Design review: a minibinder for a Paracoccaceae HTH luxR-type domain-containing protein

The target, an HTH luxR-type domain-containing protein from Paracoccaceae, or possibly one domain of it: MTALPPNAFTAHGSMGLHVMAAMAHFGTSRLSEREAEVAQLILQGHSSKVIARMLGNSPETVKVFRKRIHTKLGLATSAELFSLFLAALCAAPHGSTDDPLIHLN

The starting binder, a 68-residue minibinder: SEEEYYRKLEEMKEIMDEVFEGPESDVEVVYEALEKIEKKREENPGFFSYLYSQAYNVLEQELERRLQ

Here is the predicted structure of the unmutated complex.
């Protein structure tokens, strides 16, 4: 489950739902299911240690997934993952429920 | 509104880009970005507050990195 930490009861209208949908699908077009899950947890602000605990993996397994994610998405740093998510949100049509990455050219 | 949604996203992206597209030795640009993001977080409760909080966390980690 990739439920967002934001309080859904305080989300404002359809804009909150679009960000939540984009987060839930982020990376699924370019990454494996497990890699996308890890990427989404990174974007939610969880450390590798916490991600490992949440997924039942070792921290070293999570580090391998982070490297794979960076390679597949063309990222040099972890900070670029958040910037990529923002760029994808900017490109995604309002109301879409797909992986926002498919809208980047 | 839809226009406002995209405008806010683009503003956030521009703030992040100012930091990560510039020289890694520039500590002041990170402090300036943190102030900008914090103000926007305070002005936008709800789901955008979540995005601003993540941007803030990324910038704090970058500041720490540049100060080392």
């Amino acid at each position: 489950m990739t439920a967002l930490p934001p309080n859904a009861f305080t989300a404002h209208g359809s804009m909150g739902l679009h960000v939540m949908a984009a987060m839930a699908h982020f990376g699924t077009s370019r990454l494996s299911e497990r890699e996308a899950e890890v990427a989404q947890l990174i974007l939610q602000g969880h450390s590798s240690k916490v991600i490992a605990r949440m997924l039942g993996n070792s921290p070293e397994t999570v580090k391998v997934f982070r490297k794979r994610i960076h390679t597949k998405l063309g990222l040099a740093t972890s900070a670029e993952l958040f910037s990529l998510f923002l760029a994808a949100l900017c490109a995604a049509p309002h109301g879409s429920t797909d992986d926002p990455l498919i809208h980047l050219n | 509104s839809e226009e406002e949604y995209y405008r806010k996203l683009e503003e956030m992206k521009e703030i992040m880009d100012e930091v990560f597209e510039g020289p890694e030795s520039d500590v002041e640009v990170v402090y300036e970005a943190l102030e900008k993001i914090e103000k926007k977080r305070e002005e936008n409760p709800g789901f955008f507050s979540y995005l601003y909080s993540q941007a803030y966390n990324v910038l704090e980690q970058e500041l720490e990195r540049r100060l080392q």

The site is largely helical and hydrophobic. The binder's first helix lies along target Ala79, Phe82, Leu86, Ala87, Leu89 and Cys90, with its amino-terminal end reaching target Met15, Val19 and the loop at His94. Its third helix meets target Pro5, His12, Gly16 and Val19, and also covers Ala79 and Phe82.

All structures here are modeled, and every binding outcome is a prediction drawn from those models rather than a measurement. Each step alters the template, meaning the best design so far.

1. Against the template, Y5F with M16L is predicted to make a far poorer binder. Binder Tyr5 rests on target Met15 and Val19, and binder Met16 on target Phe82, but the variant cannot be placed reliably on the target. Losing the hydroxyl or replacing flexible methionine with branched leucine could be responsible, and this step cannot separate them. Neither change is kept.

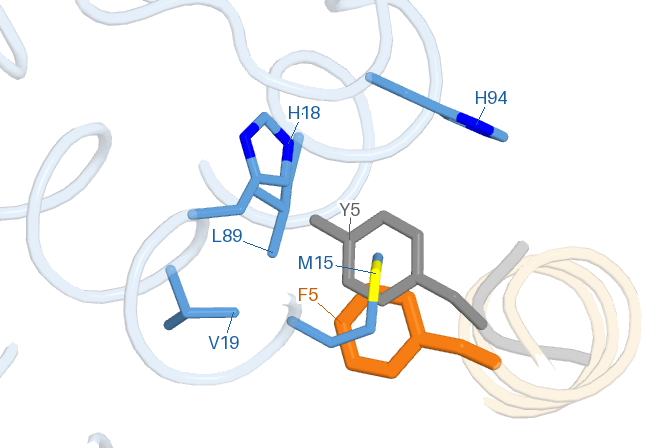
Y5F beside target Met15, His18, Val19 and His94, with the old side chain gray, the new one orange and target residues blue. Here and below, any dashes link polar atoms that lie close in one sampled model; only those that persist from model to model count as bonds in the text.

2. Compared with the template, Y6Q with L51A is computed to be far worse. Binder Tyr6 lies against target Cys90 and His94 and hydrogen-bonds to the backbone of Ala92 and His94, while binder Leu51 covers target Val19. The variant has no dependable pose, plausibly because both changes remove nonpolar surface from the interface. The template stands.

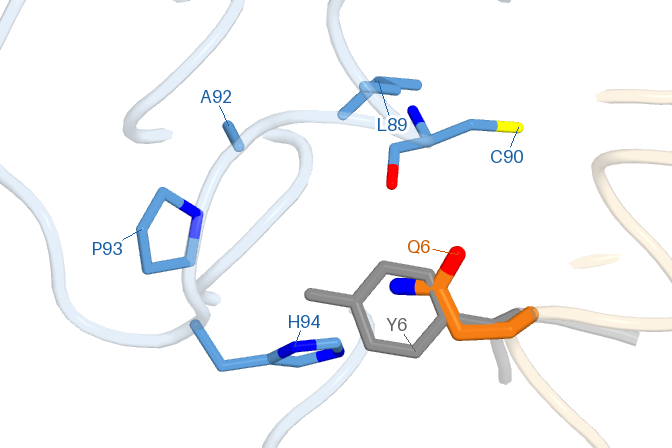
Y6Q near target Cys90, Ala92, Pro93 and His94.

3. The predicted effect of F20Q with L51P is a large reduction in binding. Binder Phe20 touches target Ala79 and binder Leu51 touches target Val19 beforehand, and no trustworthy complex emerges afterward. Proline probably disturbs the third helix, though the polar glutamine may contribute. Both changes are dropped.

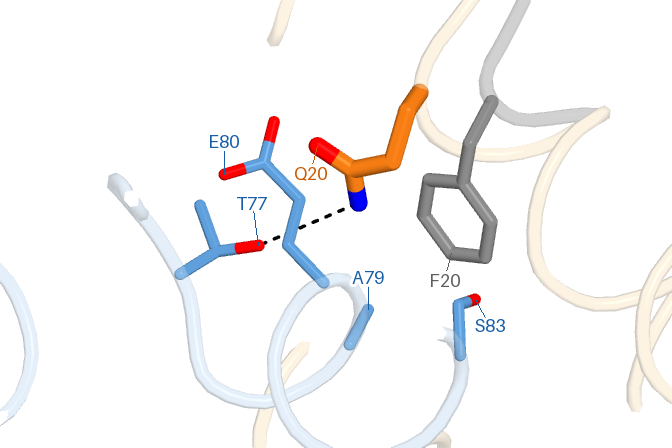
F20Q near target Thr77, Ala79, Glu80 and Ser83.

4. Two changes are made, F47A and Y50R, and the predicted outcome is an improvement. Binder Phe47 had covered target His12, Gly16 and Val19, and binder Tyr50 had met target Pro5. Neither replacement holds a steady contact, but binder Glu4, Phe48 and Leu51 gain contacts with target Met15, Val19 and Phe82, respectively. Removing aromatic bulk may let the binder settle differently, although neither change can take the credit alone. Both enter the template.

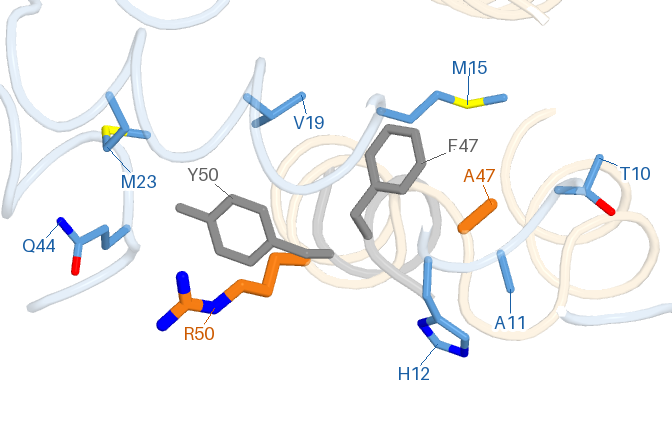
F47A and Y50R with target His12, Met15, Val19, Met23 and Gln44.

5. The variant carrying E4W and K8L is expected to bind far less tightly than the template. Binder Glu4 rests against target Met15, which binder Lys8 only grazes. Neither hydrophobic replacement engages the target steadily, so the extra nonpolar surface appears to find no partner. Binder Lys13 also loses target Cys90, while binder Glu2 gains a hydrogen bond to target His94. The pair is discarded.

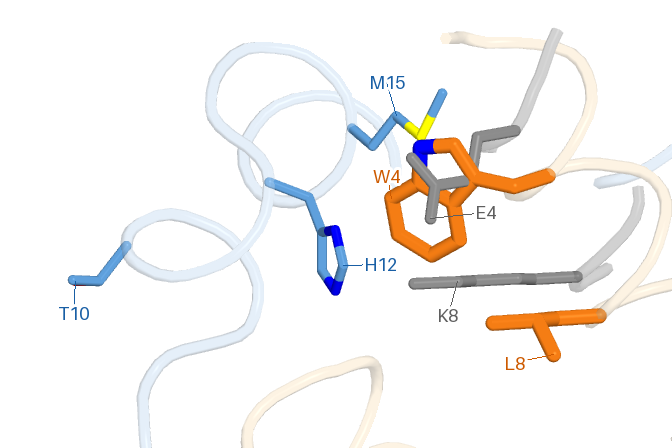
E4W and K8L near target Thr10, His12 and Met15.

6. Against the template, Q54F with N57G is predicted to make a better binder. Binder Gln54 contacts target Leu43 and Phe82, whereas Phe54 reaches target Met20, Met23, Gln44 and Phe82. Methionines and an aromatic neighbor suit a phenyl ring, which is a plausible explanation, though the change is not tested alone. Binder position 57 goes from no steady contact to brushing target Gly45. Among other shifts, binder Asp17 gains a hydrogen bond to target Ser83 and binder Glu4 leaves target Met15. Both changes are carried forward.

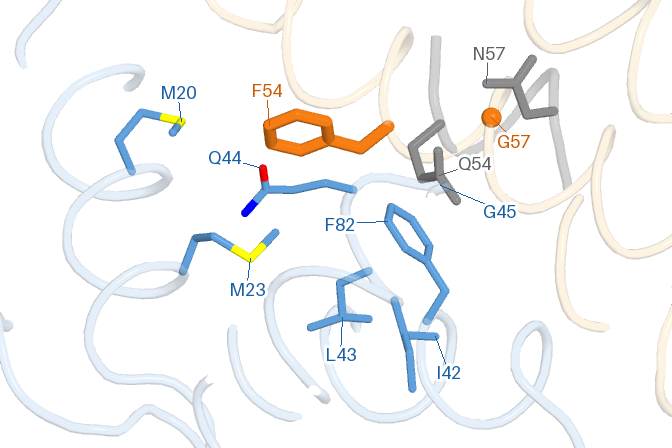
Q54F and N57G among target Met20, Met23, Gln44, Gly45 and Phe82.

7. Set beside the template, R50T with Q61E is computed to be far worse. Binder Arg50 lies on target Met20, while the shorter threonine only skims target Ala8. Binder position 61 touches target His46 and Ser47 as either residue. Lost packing, threonine's weak helix preference or the shift toward negative charge could each matter. Neither change is kept.

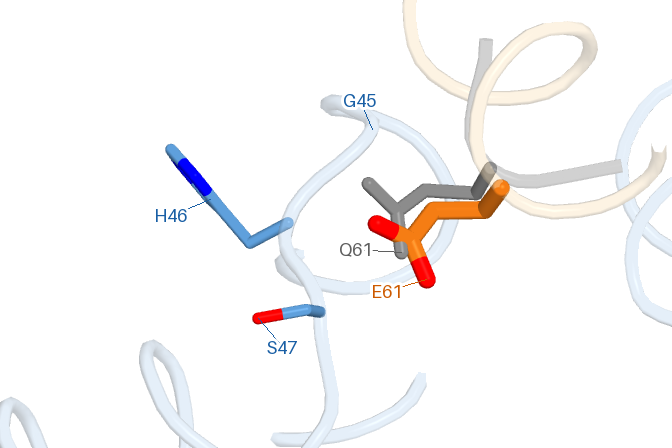
Q61E beside target Gly45, His46 and Ser47.

8. The modeled effect of S1E with L9F is a large reduction in binding. Binder Ser1 has no steady partner, but binder Leu9 sits against target Leu89 and Cys90. The variant finds no reliable placement. A phenyl ring may be too large for that spot, although the change at the terminus is not ruled out. The template stays as it is.

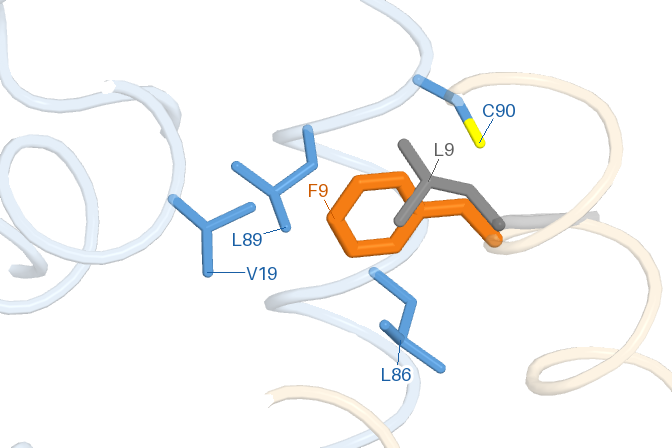
L9F, laid onto the earlier design's pose, with target Val19, Leu86, Leu89 and Cys90.

9. The binder receives F20H and R50Y, and predicted binding improves. Binder His20 keeps the phenylalanine's contacts with target Ala79 and Glu80 and turns the contact with target Ser83 into a hydrogen bond, which may suit this partly polar patch. Restoring binder Tyr50 exchanges target Met20 for Pro5 and Ala8. Binder Met16 also gains target Ala79, while binder Leu51 leaves target Val19. The two changes cannot be weighed separately, and both join the template.

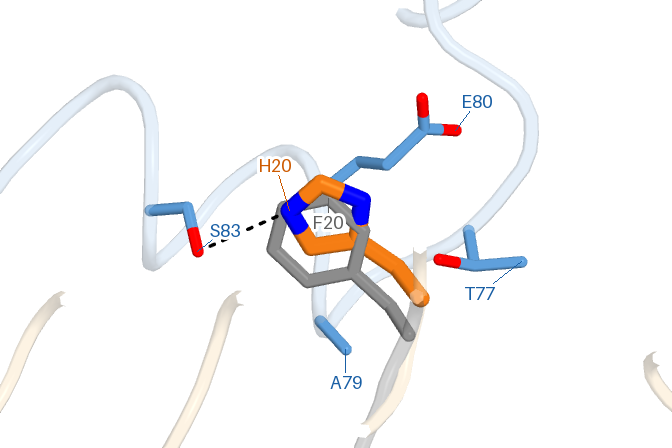
F20H beside target Thr77, Ala79, Glu80 and Ser83.

10. The variant with Y5I and E10K is expected to bind about as tightly as the template. Binder Tyr5 touches target Met15, His18, Val19 and His94, with a hydrogen bond to His18, and isoleucine retains only Met15. Binder position 10 loses its faint touch on target Cys90. Binder Tyr6 and His20 also lose hydrogen bonds, perhaps offset by a new one from binder Lys13 to target Ser83 and by binder Val19 meeting target Ala79. The template is retained.

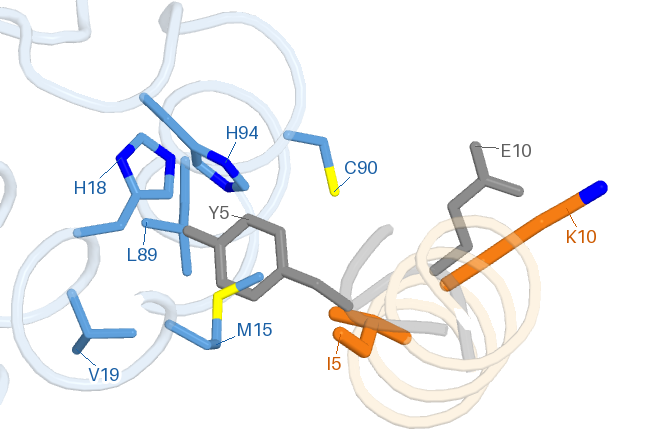
Y5I and E10K with target Met15, His18, Val19, Cys90 and His94.

11. Against the template, M16R with Y50F is predicted to make a far poorer binder. Binder Met16 covers target Ala79 and Phe82, and binder Tyr50 meets target Pro5 and Ala8. The variant's placement is too uncertain to read contacts from. Putting a charge against a hydrophobic patch seems a likelier cause than removing a hydroxyl, but neither is isolated. Both changes are dropped.

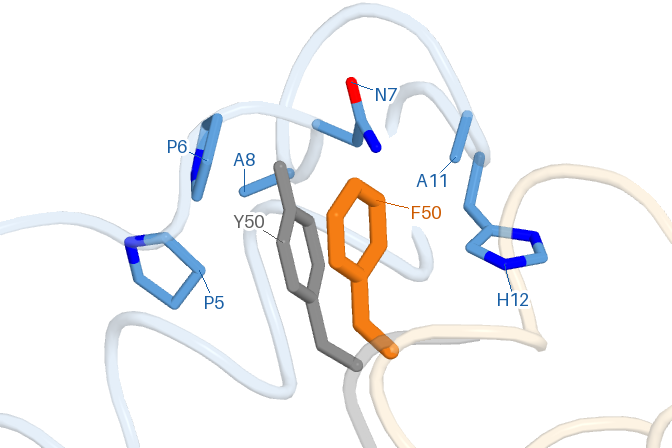
Y50F, laid onto the earlier design's pose, near target Pro5, Ala8 and His12.

12. Relative to the template, S1N with F48I is computed to be roughly equivalent. Binder Ser1 and Phe48 only brush target Met15 and His12, respectively, and their replacements hold no steady contact, suggesting that both positions are peripheral. Elsewhere, binder Leu51 gains target Val19 and Leu89, while binder Tyr5 and His20 lose hydrogen bonds. Neither change is adopted.

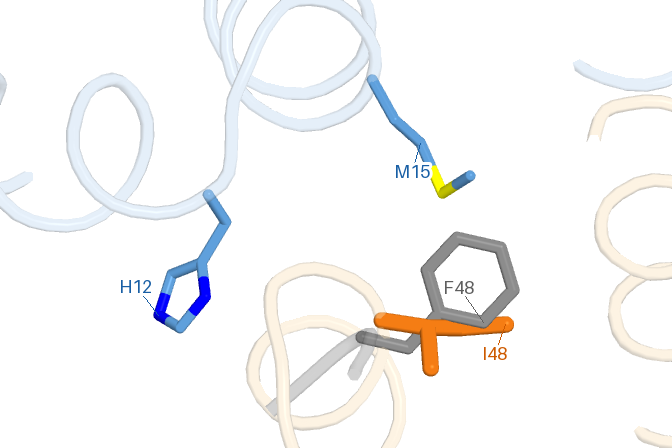
F48I near target His12 and Met15.

13. The predicted effect of H20A with F48M is an improvement in binding. Binder Ala20 still touches target Ala79 and Glu80. The histidine's hydrogen bond to target Ser83 is gone, but binder Lys13 now forms one with that serine. Binder Met48 gives up the phenylalanine's slight contact with target His12. A small residue appears sufficient at position 20, though the contacts do not clearly explain the gain. Both changes enter the template.

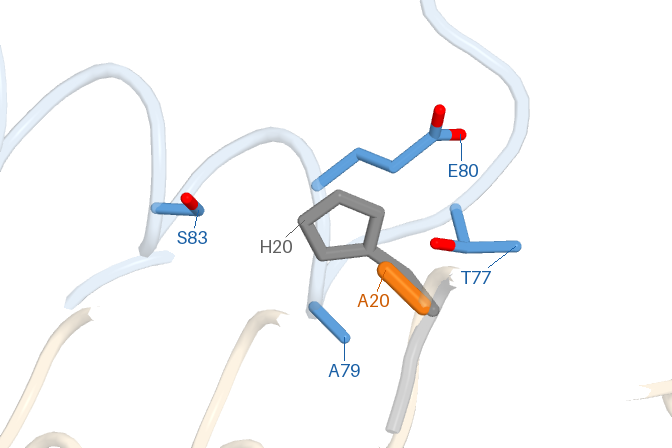
H20A with target Thr77, Ala79, Glu80 and Ser83.

14. The changes E2K and K13L are made, and predicted binding declines steeply. Binder Glu2 lies against target His94, while binder Lys13 hydrogen-bonds to target Ser83 and runs along Leu86 and Ala87. The variant yields no convincing complex. Leucine cannot supply that hydrogen bond, and the charge reversal at position 2 may add to the cost. The template stands.

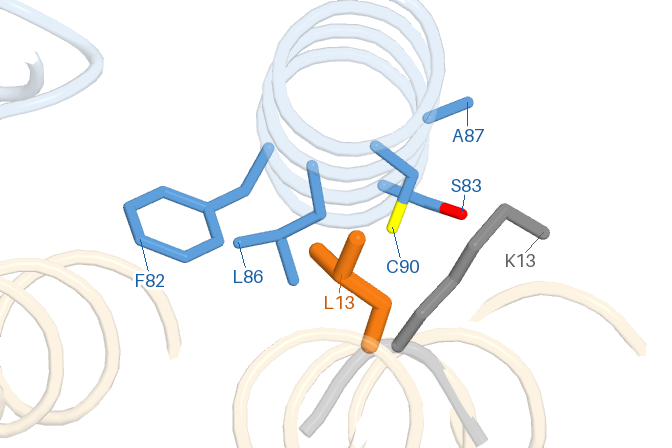
K13L, laid onto the earlier design's pose, with target Ser83, Leu86 and Ala87.

15. The variant with E21D and Q61N is expected to bind about as tightly as the template. Binder position 21 has no steady contact as either acid. Binder Gln61 rests on target His46 and Ser47, while the shorter asparagine keeps Ser47 and hydrogen-bonds to the target backbone at Gly45 and His46. These bonds may do little more than replace bonds to water. Neither change is kept.

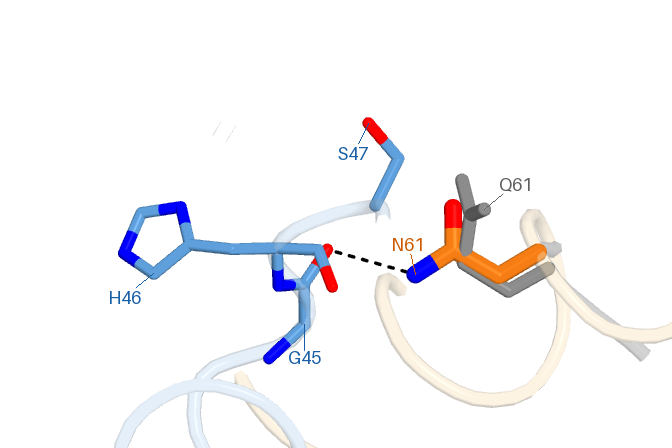
Q61N beside target Gly45, His46 and Ser47.

16. Against the template, E18A with Q61N is predicted to leave binding essentially unchanged. Binder position 18 makes no steady contact before or after. Binder Asn61 again bonds to the backbone of target Gly45 and His46, this time without the glutamine's contact with Ser47, and binder Tyr6 loses its bond to target Ala92. With a second partner change, the asparagine still shows no net advantage, and the template is retained.

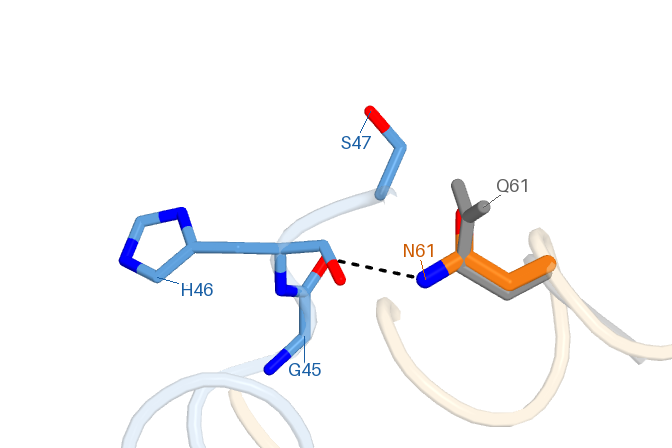
Q61N with the target loop residues Gly45, His46 and Ser47.

17. Compared with the template, K13Y with D17H is computed to be far worse. Binder Lys13 and Asp17 both hydrogen-bond to target Ser83. The tyrosine lies against target Ser83 and Leu86 without that bond and no longer reaches Ala87, while the histidine only grazes the serine. Binder Met16 also loses target Ala79. Stripping the serine of its polar partners is a likely cause, and both changes are dropped.

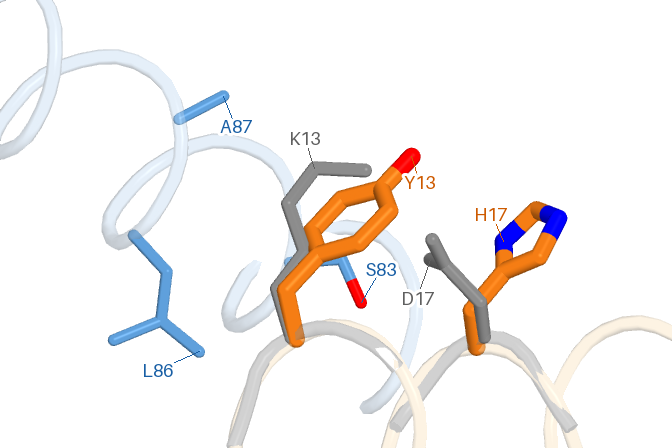
K13Y and D17H near target Ser83, Leu86 and Ala87.

The best design is the template from step 13, predicted to bind far better than the starting binder. It carries F20A, F47A, F48M, Q54F and N57G, with position 50 back at its original tyrosine.

Its sequence: SEEEYYRKLEEMKEIMDEVAEGPESDVEVVYEALEKIEKKREENPGAMSYLYSFAYGVLEQELERRLQ

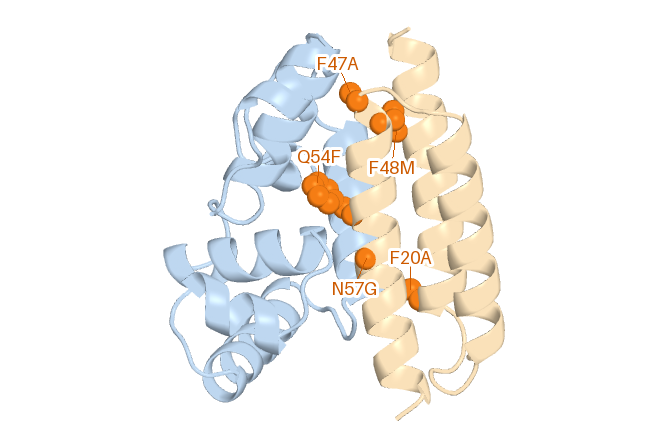
The whole final complex, with the target pale blue, the binder pale orange and side chains that differ from the start as orange spheres.

The predictions favor a hydrophobic center around target Phe82, supplied by binder Met12, Met16, Phe54, Ala55 and Val58, with the ring at 54 extending to target Met23 and Gln44. Alongside it, they favor binder Leu9 against target Leu89 and Cys90, binder Leu51 against target Phe85, and binder Tyr6 touching target Cys90 and bonding to the backbone of Ala92. Target Ser83 appears to want hydrogen-bonding partners, here binder Lys13 and Asp17. Toward the edges, alanine suffices at binder positions 20 and 47, tyrosine serves at 50, and either neutral amide suits 61.

The predictions argue against replacing binder Met16 or Lys13, enlarging Leu9, removing the ring of Tyr6, or putting alanine or proline at 51. They also disfavor hydrophobic bulk at binder positions 4 and 8, and threonine at 50 combined with glutamate at 61. Each of these cautions rests on paired changes, so the blame on any one position remains an inference.